The target was a myelin-oligodendrocyte glycoprotein-like protein from the herring family (Clupeidae), possibly just one domain of it.

Target sequence: MAAAVMDKDFKLVTPDHLVWASLGEDVTLPCHLSPETSAVAMEIRWFNGTDCIYLYKNGHVTEGRDYEGRVSVNTQELQRGDVSLRLRKRREEDGGVQTCQVISGEHKEEGRVGVPRKSPVPLL

The site combined strand residues with neighbouring loops and was addressed by a 113-residue nanobody.

Starting binder: DVQLQASGGGSVQAGGSLRLSCVASQNISDFMFMGWYRQVPGSQRERVALIKSSSTTYAGSVEGRFTISRDNAKNSIYLQMNNLKPEDSAVYYCRAFSDDDYWGQGTQVTVSS

This is the structural model for those sequences.
Amino acid sequence: MAAAVMDKDFKLVTPDHLVWASLGEDVTLPCHLSPETSAVAMEIRWFNGTDCIYLYKNGHVTEGRDYEGRVSVNTQELQRGDVSLRLRKRREEDGGVQTCQVISGEHKEEGRVGVPRKSPVPLL
Amino acid sequence: DVQLQASGGGSVQAGGSLRLSCVASQNISDFMFMGWYRQVPGSQRERVALIKSSSTTYAGSVEGRFTISRDNAKNSIYLQMNNLKPEDSAVYYCRAFSDDDYWGQGTQVTVSS
């Protein structure tokens, strides 16, 4: 059934809630494949807006220019389809809409994670 | 800055209907999502309905009775609430997210038995 392989065999799961972290702290941007599927042989891209900040392809990692040393994916978790991005020492410009893309052959899936740009203001 | 103005609340008897409206001060196609939340005194706000570019999500307690929709030309989203129950009584809030998280002022919904 070659045509069935070209349909979505997985979807990306991201939170329905915003992801919070104070400026200067580390944050995890959750994204995983459902059903659980190994992403080791897949291409994984993360974007802040239109800027690619992380690329995993053919077992090699390329970090975005302003993200060197600040972004990573746990490669042990790729076997279980966890492609979550660890973002270290977050800055204000790291906020907004973050996009997770996973590509397997001709199949491409996207998920979005919302990160508030500013630290939460103490309220009350 | 983004302004969200919610309206359409009121009092109805159980089984009745209401339609909430939320007007944004900017083009709503710019938001990653918009949605309706509600809060009963003494509780946290809970999600009622969420609308993204091509999908909608509902709380289980309102599925089949409530419908979220949007009209880009009017920069608005709506919540059609049918077959209302007393437990739907709450303050309803409109929410939108893009570069930051925005909330409207609430509109009170009261459902009498």

Numbering runs sequentially along each chain, not by an antibody scheme. All structures and outcomes here were computed, and none was measured. Each candidate was compared with the parent, meaning the best design so far.

## Candidate 1: M32K

Predicted affinity fell after M32K. In CDR1, M32 had rested against target V97, R112, V113 and G114, and the lysine variant could not be placed reliably. A positive charge probably suited neither the nonpolar valine nor the nearby arginine. The edit was dropped.

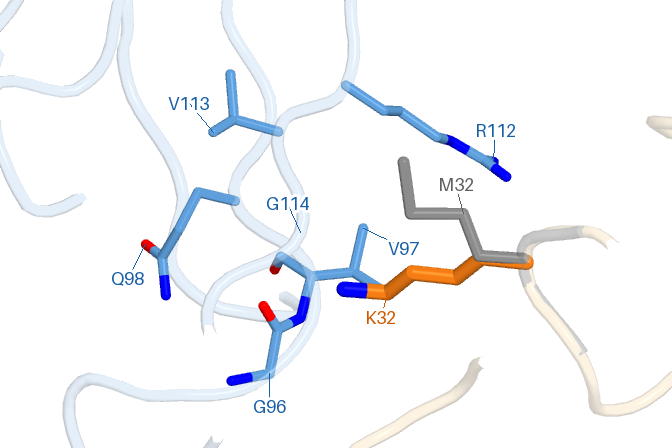
M32K overlaid on the parent's pose near target V97 and R112, with the old side chain gray, the new one orange and target residues blue. Each close-up shows one of several predicted models, with close polar atoms joined by dashes; a bond that most other predictions lack is treated as absent in the text.

## Candidate 2: F33I and K52F

Carrying F33I and K52F, the binder was predicted to bind worse than the parent. Its F33 had contacted target L18, while K52 in CDR2 formed a salt bridge with target D16. No dependable pose emerged. Losing either the ring or the charge pair could have been responsible, and neither edit was kept.

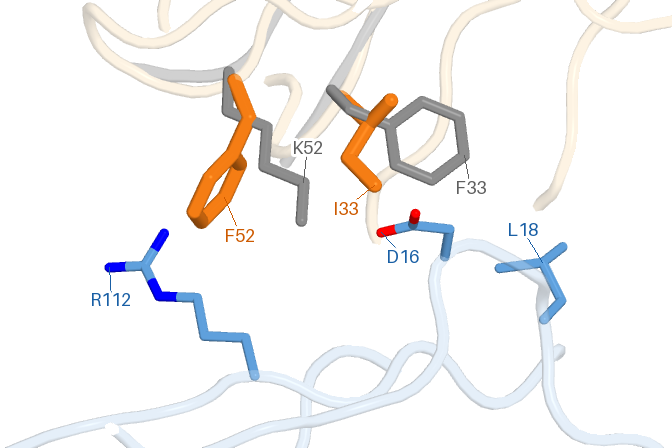
K52F and F33I overlaid on the parent's pose beside target D16, L18 and R112.

## Candidate 3: L50F and D99N

Once L50F and D99N were introduced, the modelled interaction strengthened. In CDR2, L50 had lacked a steady partner, whereas the larger F50 reached target D16. In CDR3, D99 had only grazed target G96 and R117, but N99 lay against R117 and made a backbone-to-backbone hydrogen bond with it. Either gain could have mattered, and both edits were carried forward.

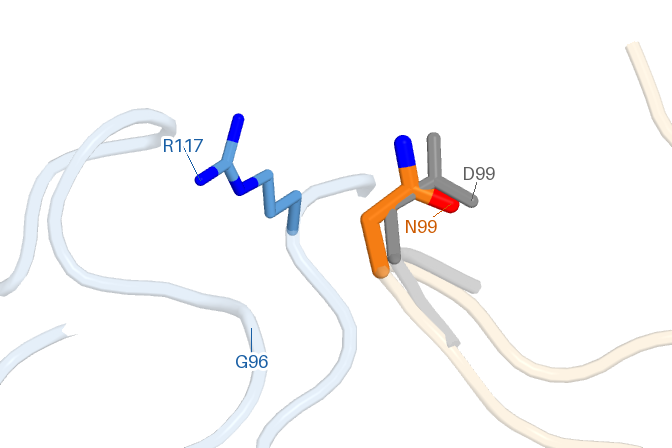
D99N beside target G96 and R117.

## Candidate 4: F97Y and D101E

The variant with F97Y and D101E had far lower predicted affinity. In CDR3, F97 had nestled among target L18, G96, G114, V115 and P116, with D101 also touching L18. The variant's placement was uncertain. A hydroxyl may have fitted poorly on that nonpolar patch, though the longer glutamate could have contributed. The parent stayed.

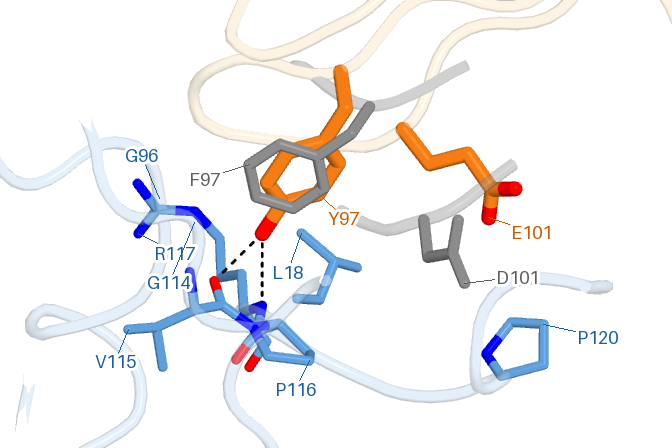
F97Y and D101E with target L18, G96 and G114 through R117.

## Candidate 5: R95S and F97Y

The predicted consequence of R95S with F97Y was weaker binding. Binder R95 had only brushed target L18 and L123, whereas F97 was well surrounded. No reliable pose was found, and the pair was discarded. A second loss involving tyrosine cast suspicion on its hydroxyl, although F97Y was never tested alone.

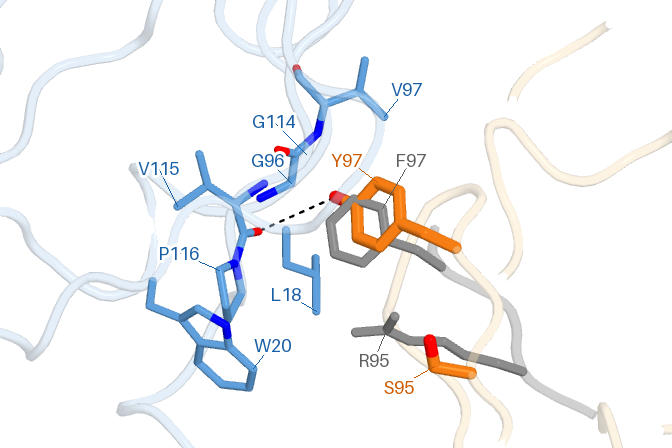
F97Y and R95S near target L18, W20, G96 and V115.

## Candidate 6: S53W and N99F

Computed affinity dropped sharply following S53W and N99F. Binder S53 had hydrogen-bonded to target R112, and N99 had engaged target R117. With two bulky aromatics replacing small polar residues, the complex could not be modelled with confidence. Crowding or a lost hydrogen bond was plausible, and both edits were left behind.

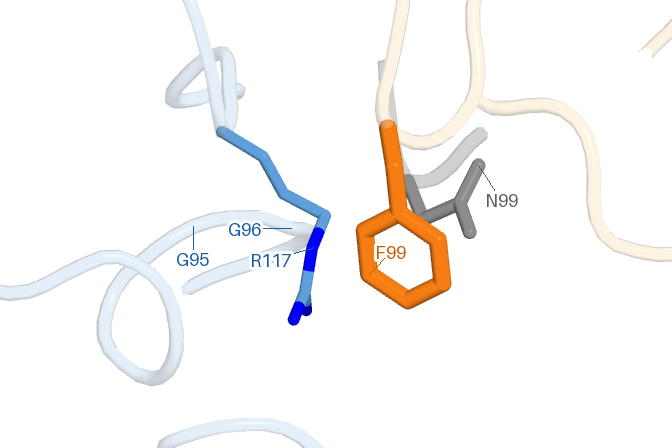
N99F beside target G95, G96 and R117.

## Candidate 7: K52R and F97P

With K52R and F97P, the binder was expected to bind far worse. In this parent, K52 hydrogen-bonded to target T14 and the backbone of P15 and R112, an arrangement that arginine's broader tip might not reproduce. Proline removed the F97 ring from its patch and probably constrained CDR3. No trustworthy pose resulted, and the parent stood.

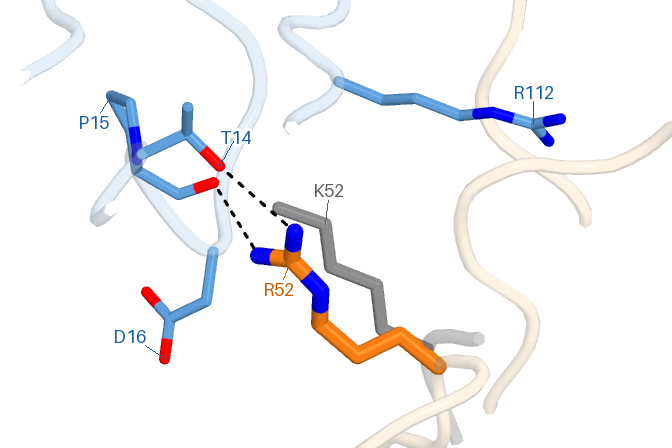
K52R among target T14, P15, D16 and R112.

## Candidate 8: F97T

Once F97T was introduced, the predicted interaction weakened greatly. This edit isolated position 97, where phenylalanine had spanned target L18, G96 and G114 through P116. A short, polar threonine presumably could not cover that surface, whose glycines leave backbone open to a flat ring. The variant had no convincing pose and was dropped.

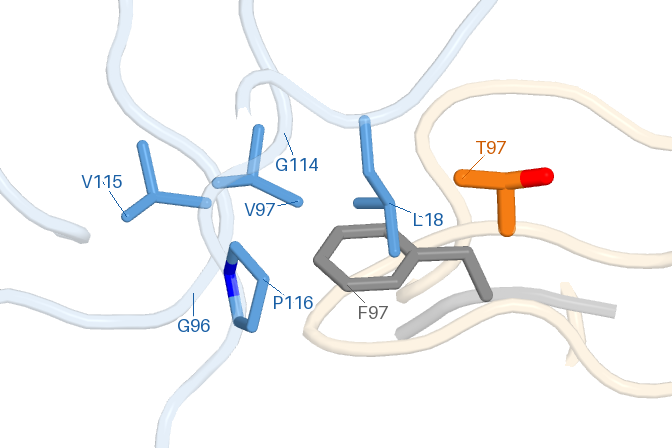
F97T facing target L18, G96, V97 and G114 through P116.

## Candidate 9: N99E

The N99E variant had far higher predicted affinity and became the parent. E99 retained a backbone hydrogen bond to target R117, though not the packing that N99 had made. Elsewhere, the binder's framework gained contacts: Y37 with target L123, and Q44 with target P122 and L123. A negative charge may have suited the neighbourhood of R117, but the original aspartate was also acidic, so reach or a shift in pose may have mattered too.

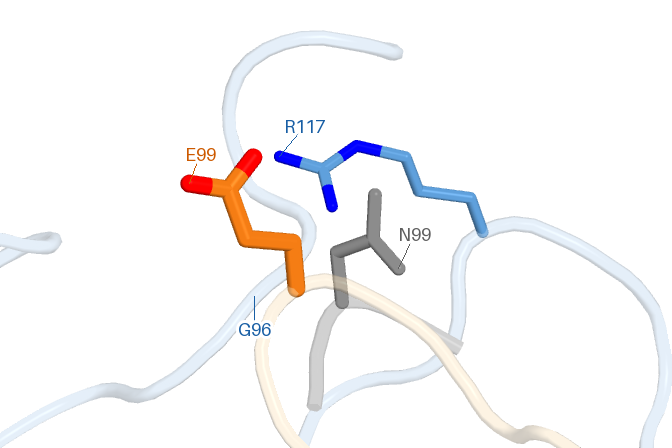
N99E next to target G96 and R117.

## Candidate 10: S98I

S98I left predicted binding about the same. Binder S98 had skimmed target G96 and V97, and isoleucine made only glancing contact with V97. The added nonpolar bulk apparently found little to bury itself against, and the edit was not retained.

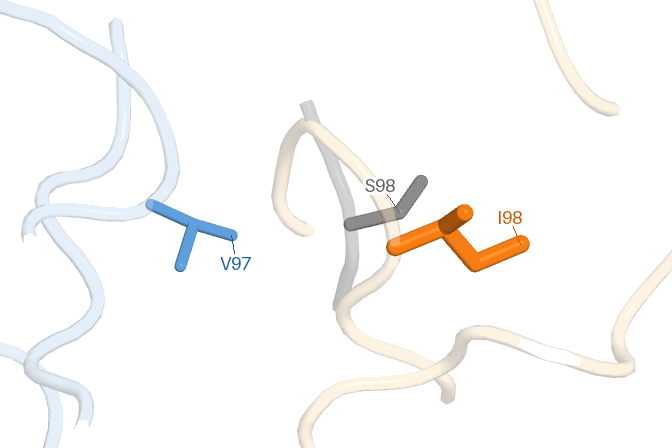
S98I near target V97.

## Candidate 11: F50G and F97L

Modelled affinity decreased steeply after F50G and F97L. Binder F50 had leaned on target D16, and the patch under F97 now included target V97. Removing both rings left no credible pose. Leucine remained hydrophobic but may have had the wrong shape, while glycine offered no side chain at all. Their effects could not be separated, and neither was kept.

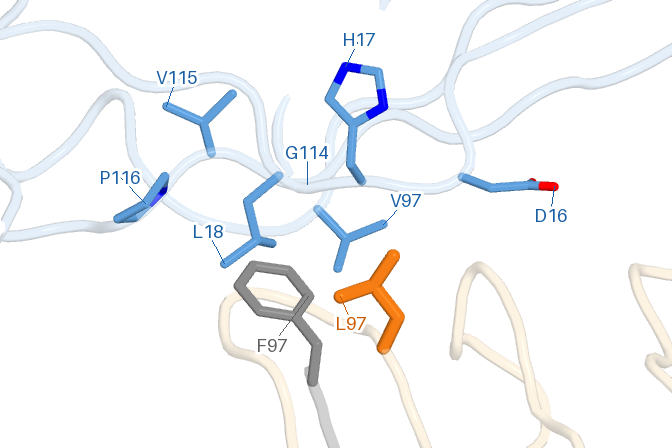
F97L with target L18, V97 and G114 through P116.

## Candidate 12: K52R and D101N

Carrying K52R and D101N, the binder was predicted to bind much worse. Its K52 had hydrogen-bonded to the backbone of target P15, and D101 had touched target L18. Both edits looked conservative, yet the variant could not be placed securely and was set aside. These contacts did not readily explain so large a loss.

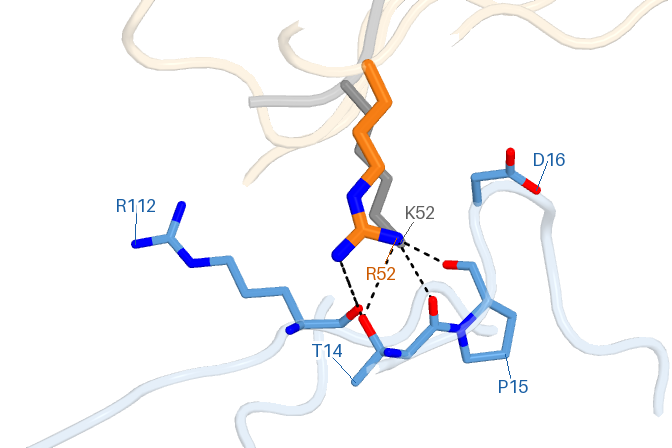
K52R beside target T14, P15, D16 and R112.

## Candidate 13: M32L and S98K

With M32L and S98K in place, the computed interaction strengthened, making this the new parent. L32 still contacted target V97 and R112 but gave up methionine's contacts with V113 and G114. K98 merely grazed target V97. The contacts did not account for the gain, and neither edit was isolated.

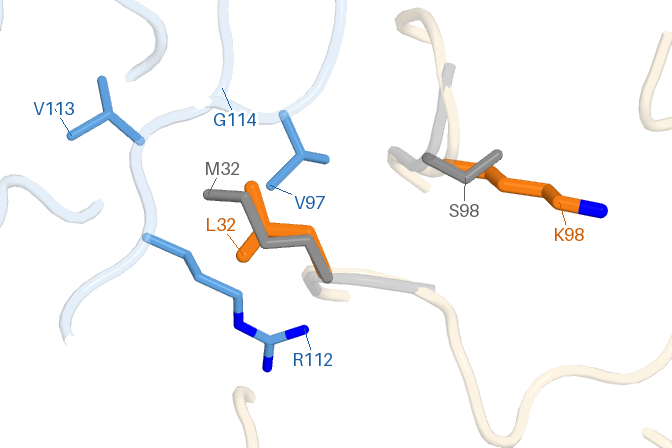
M32L and S98K near target V97 and R112 through G114.

## Candidate 14: F50R and F97H

The variant with F50R and F97H showed much lower predicted affinity and was discarded. Arginine might have been expected to pair with target D16, where F50 had rested, but no reliable pose emerged. Histidine, smaller and more polar than phenylalanine, was probably a poor match for the patch around target L18 and V115, although either edit could have done the damage.

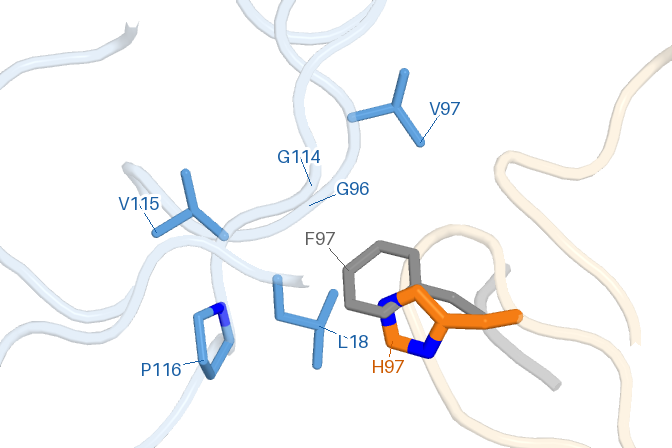
F97H facing target L18, G96, V97 and G114 through P116.

## Candidate 15: D100R

D100R resulted in greatly weakened predicted binding. In CDR3, D100 had lain against target R117, hydrogen-bonded to its backbone and formed a salt bridge with target K118. Reversing the charge likely turned attraction into repulsion. The variant's pose was unresolved, and the parent remained.

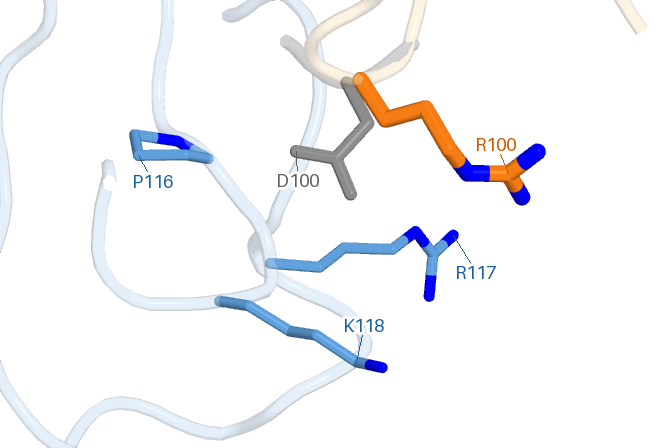
D100R beside target P116, R117 and K118.

## Candidate 16: F50N and D100N

Predicted affinity fell far below the parent's following F50N and D100N. N50 had no stable contact where F50 had met target D16. N100 kept the hydrogen bond to the backbone of target R117 but lost the packing there and the K118 salt bridge. Binder E99 also lost its bond to R117, and binder R45 its contact with target V121. This fitted a need for negative charge at position 100, though the missing ring may have shared the blame. Neither edit was kept.

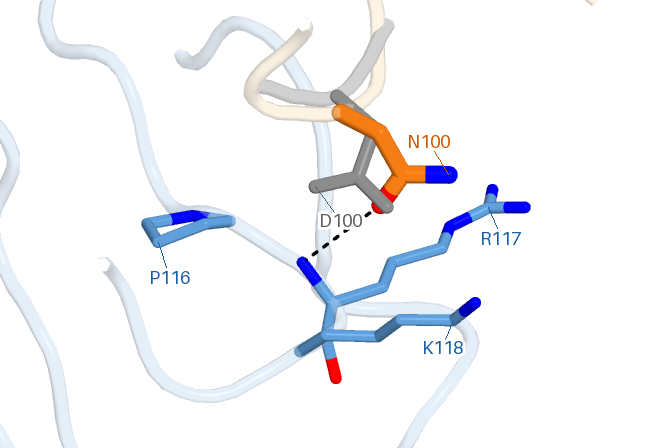
D100N with target P116, R117 and K118.

## The resulting design

Candidate 13 was the overall best, carrying M32L, L50F, S98K and D99E (by way of N99). It was predicted to bind far better than the start, with a confidently modelled interface.

Final binder: DVQLQASGGGSVQAGGSLRLSCVASQNISDFLFMGWYRQVPGSQRERVAFIKSSSTTYAGSVEGRFTISRDNAKNSIYLQMNNLKPEDSAVYYCRAFKEDDYWGQGTQVTVSS

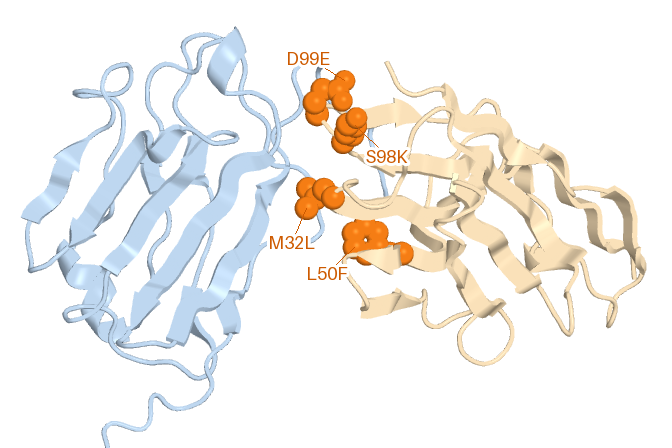
The whole final complex, with the target pale blue, the binder pale orange and side chains that differ from the start as orange spheres.

The predictions favored phenylalanine at binder position 97, covering target L18, G96, V97 and G114 through P116, with binder F33 and D101 also meeting L18. They favored acidic residues in CDR3 as well: glutamate at 99 beside target R117, and aspartate at 100 paired with target K118.

Around that core, the preferred design placed a nonpolar side chain at 32 against target V97 and R112, phenylalanine at 50 on target D16, and lysine at 52 to donate hydrogen bonds. Its framework took part too, with R47 forming a salt bridge to target D16, and Y37, Q44, R45, E46 and W103 lining target V121 through L124. Binder position 98 appeared tolerant.

The clearest things to avoid, from single edits, were a positive charge at 32 or 100 and a small polar residue at 97. Paired edits argued less directly against any other replacement of F97, and against giving up F50 or K52.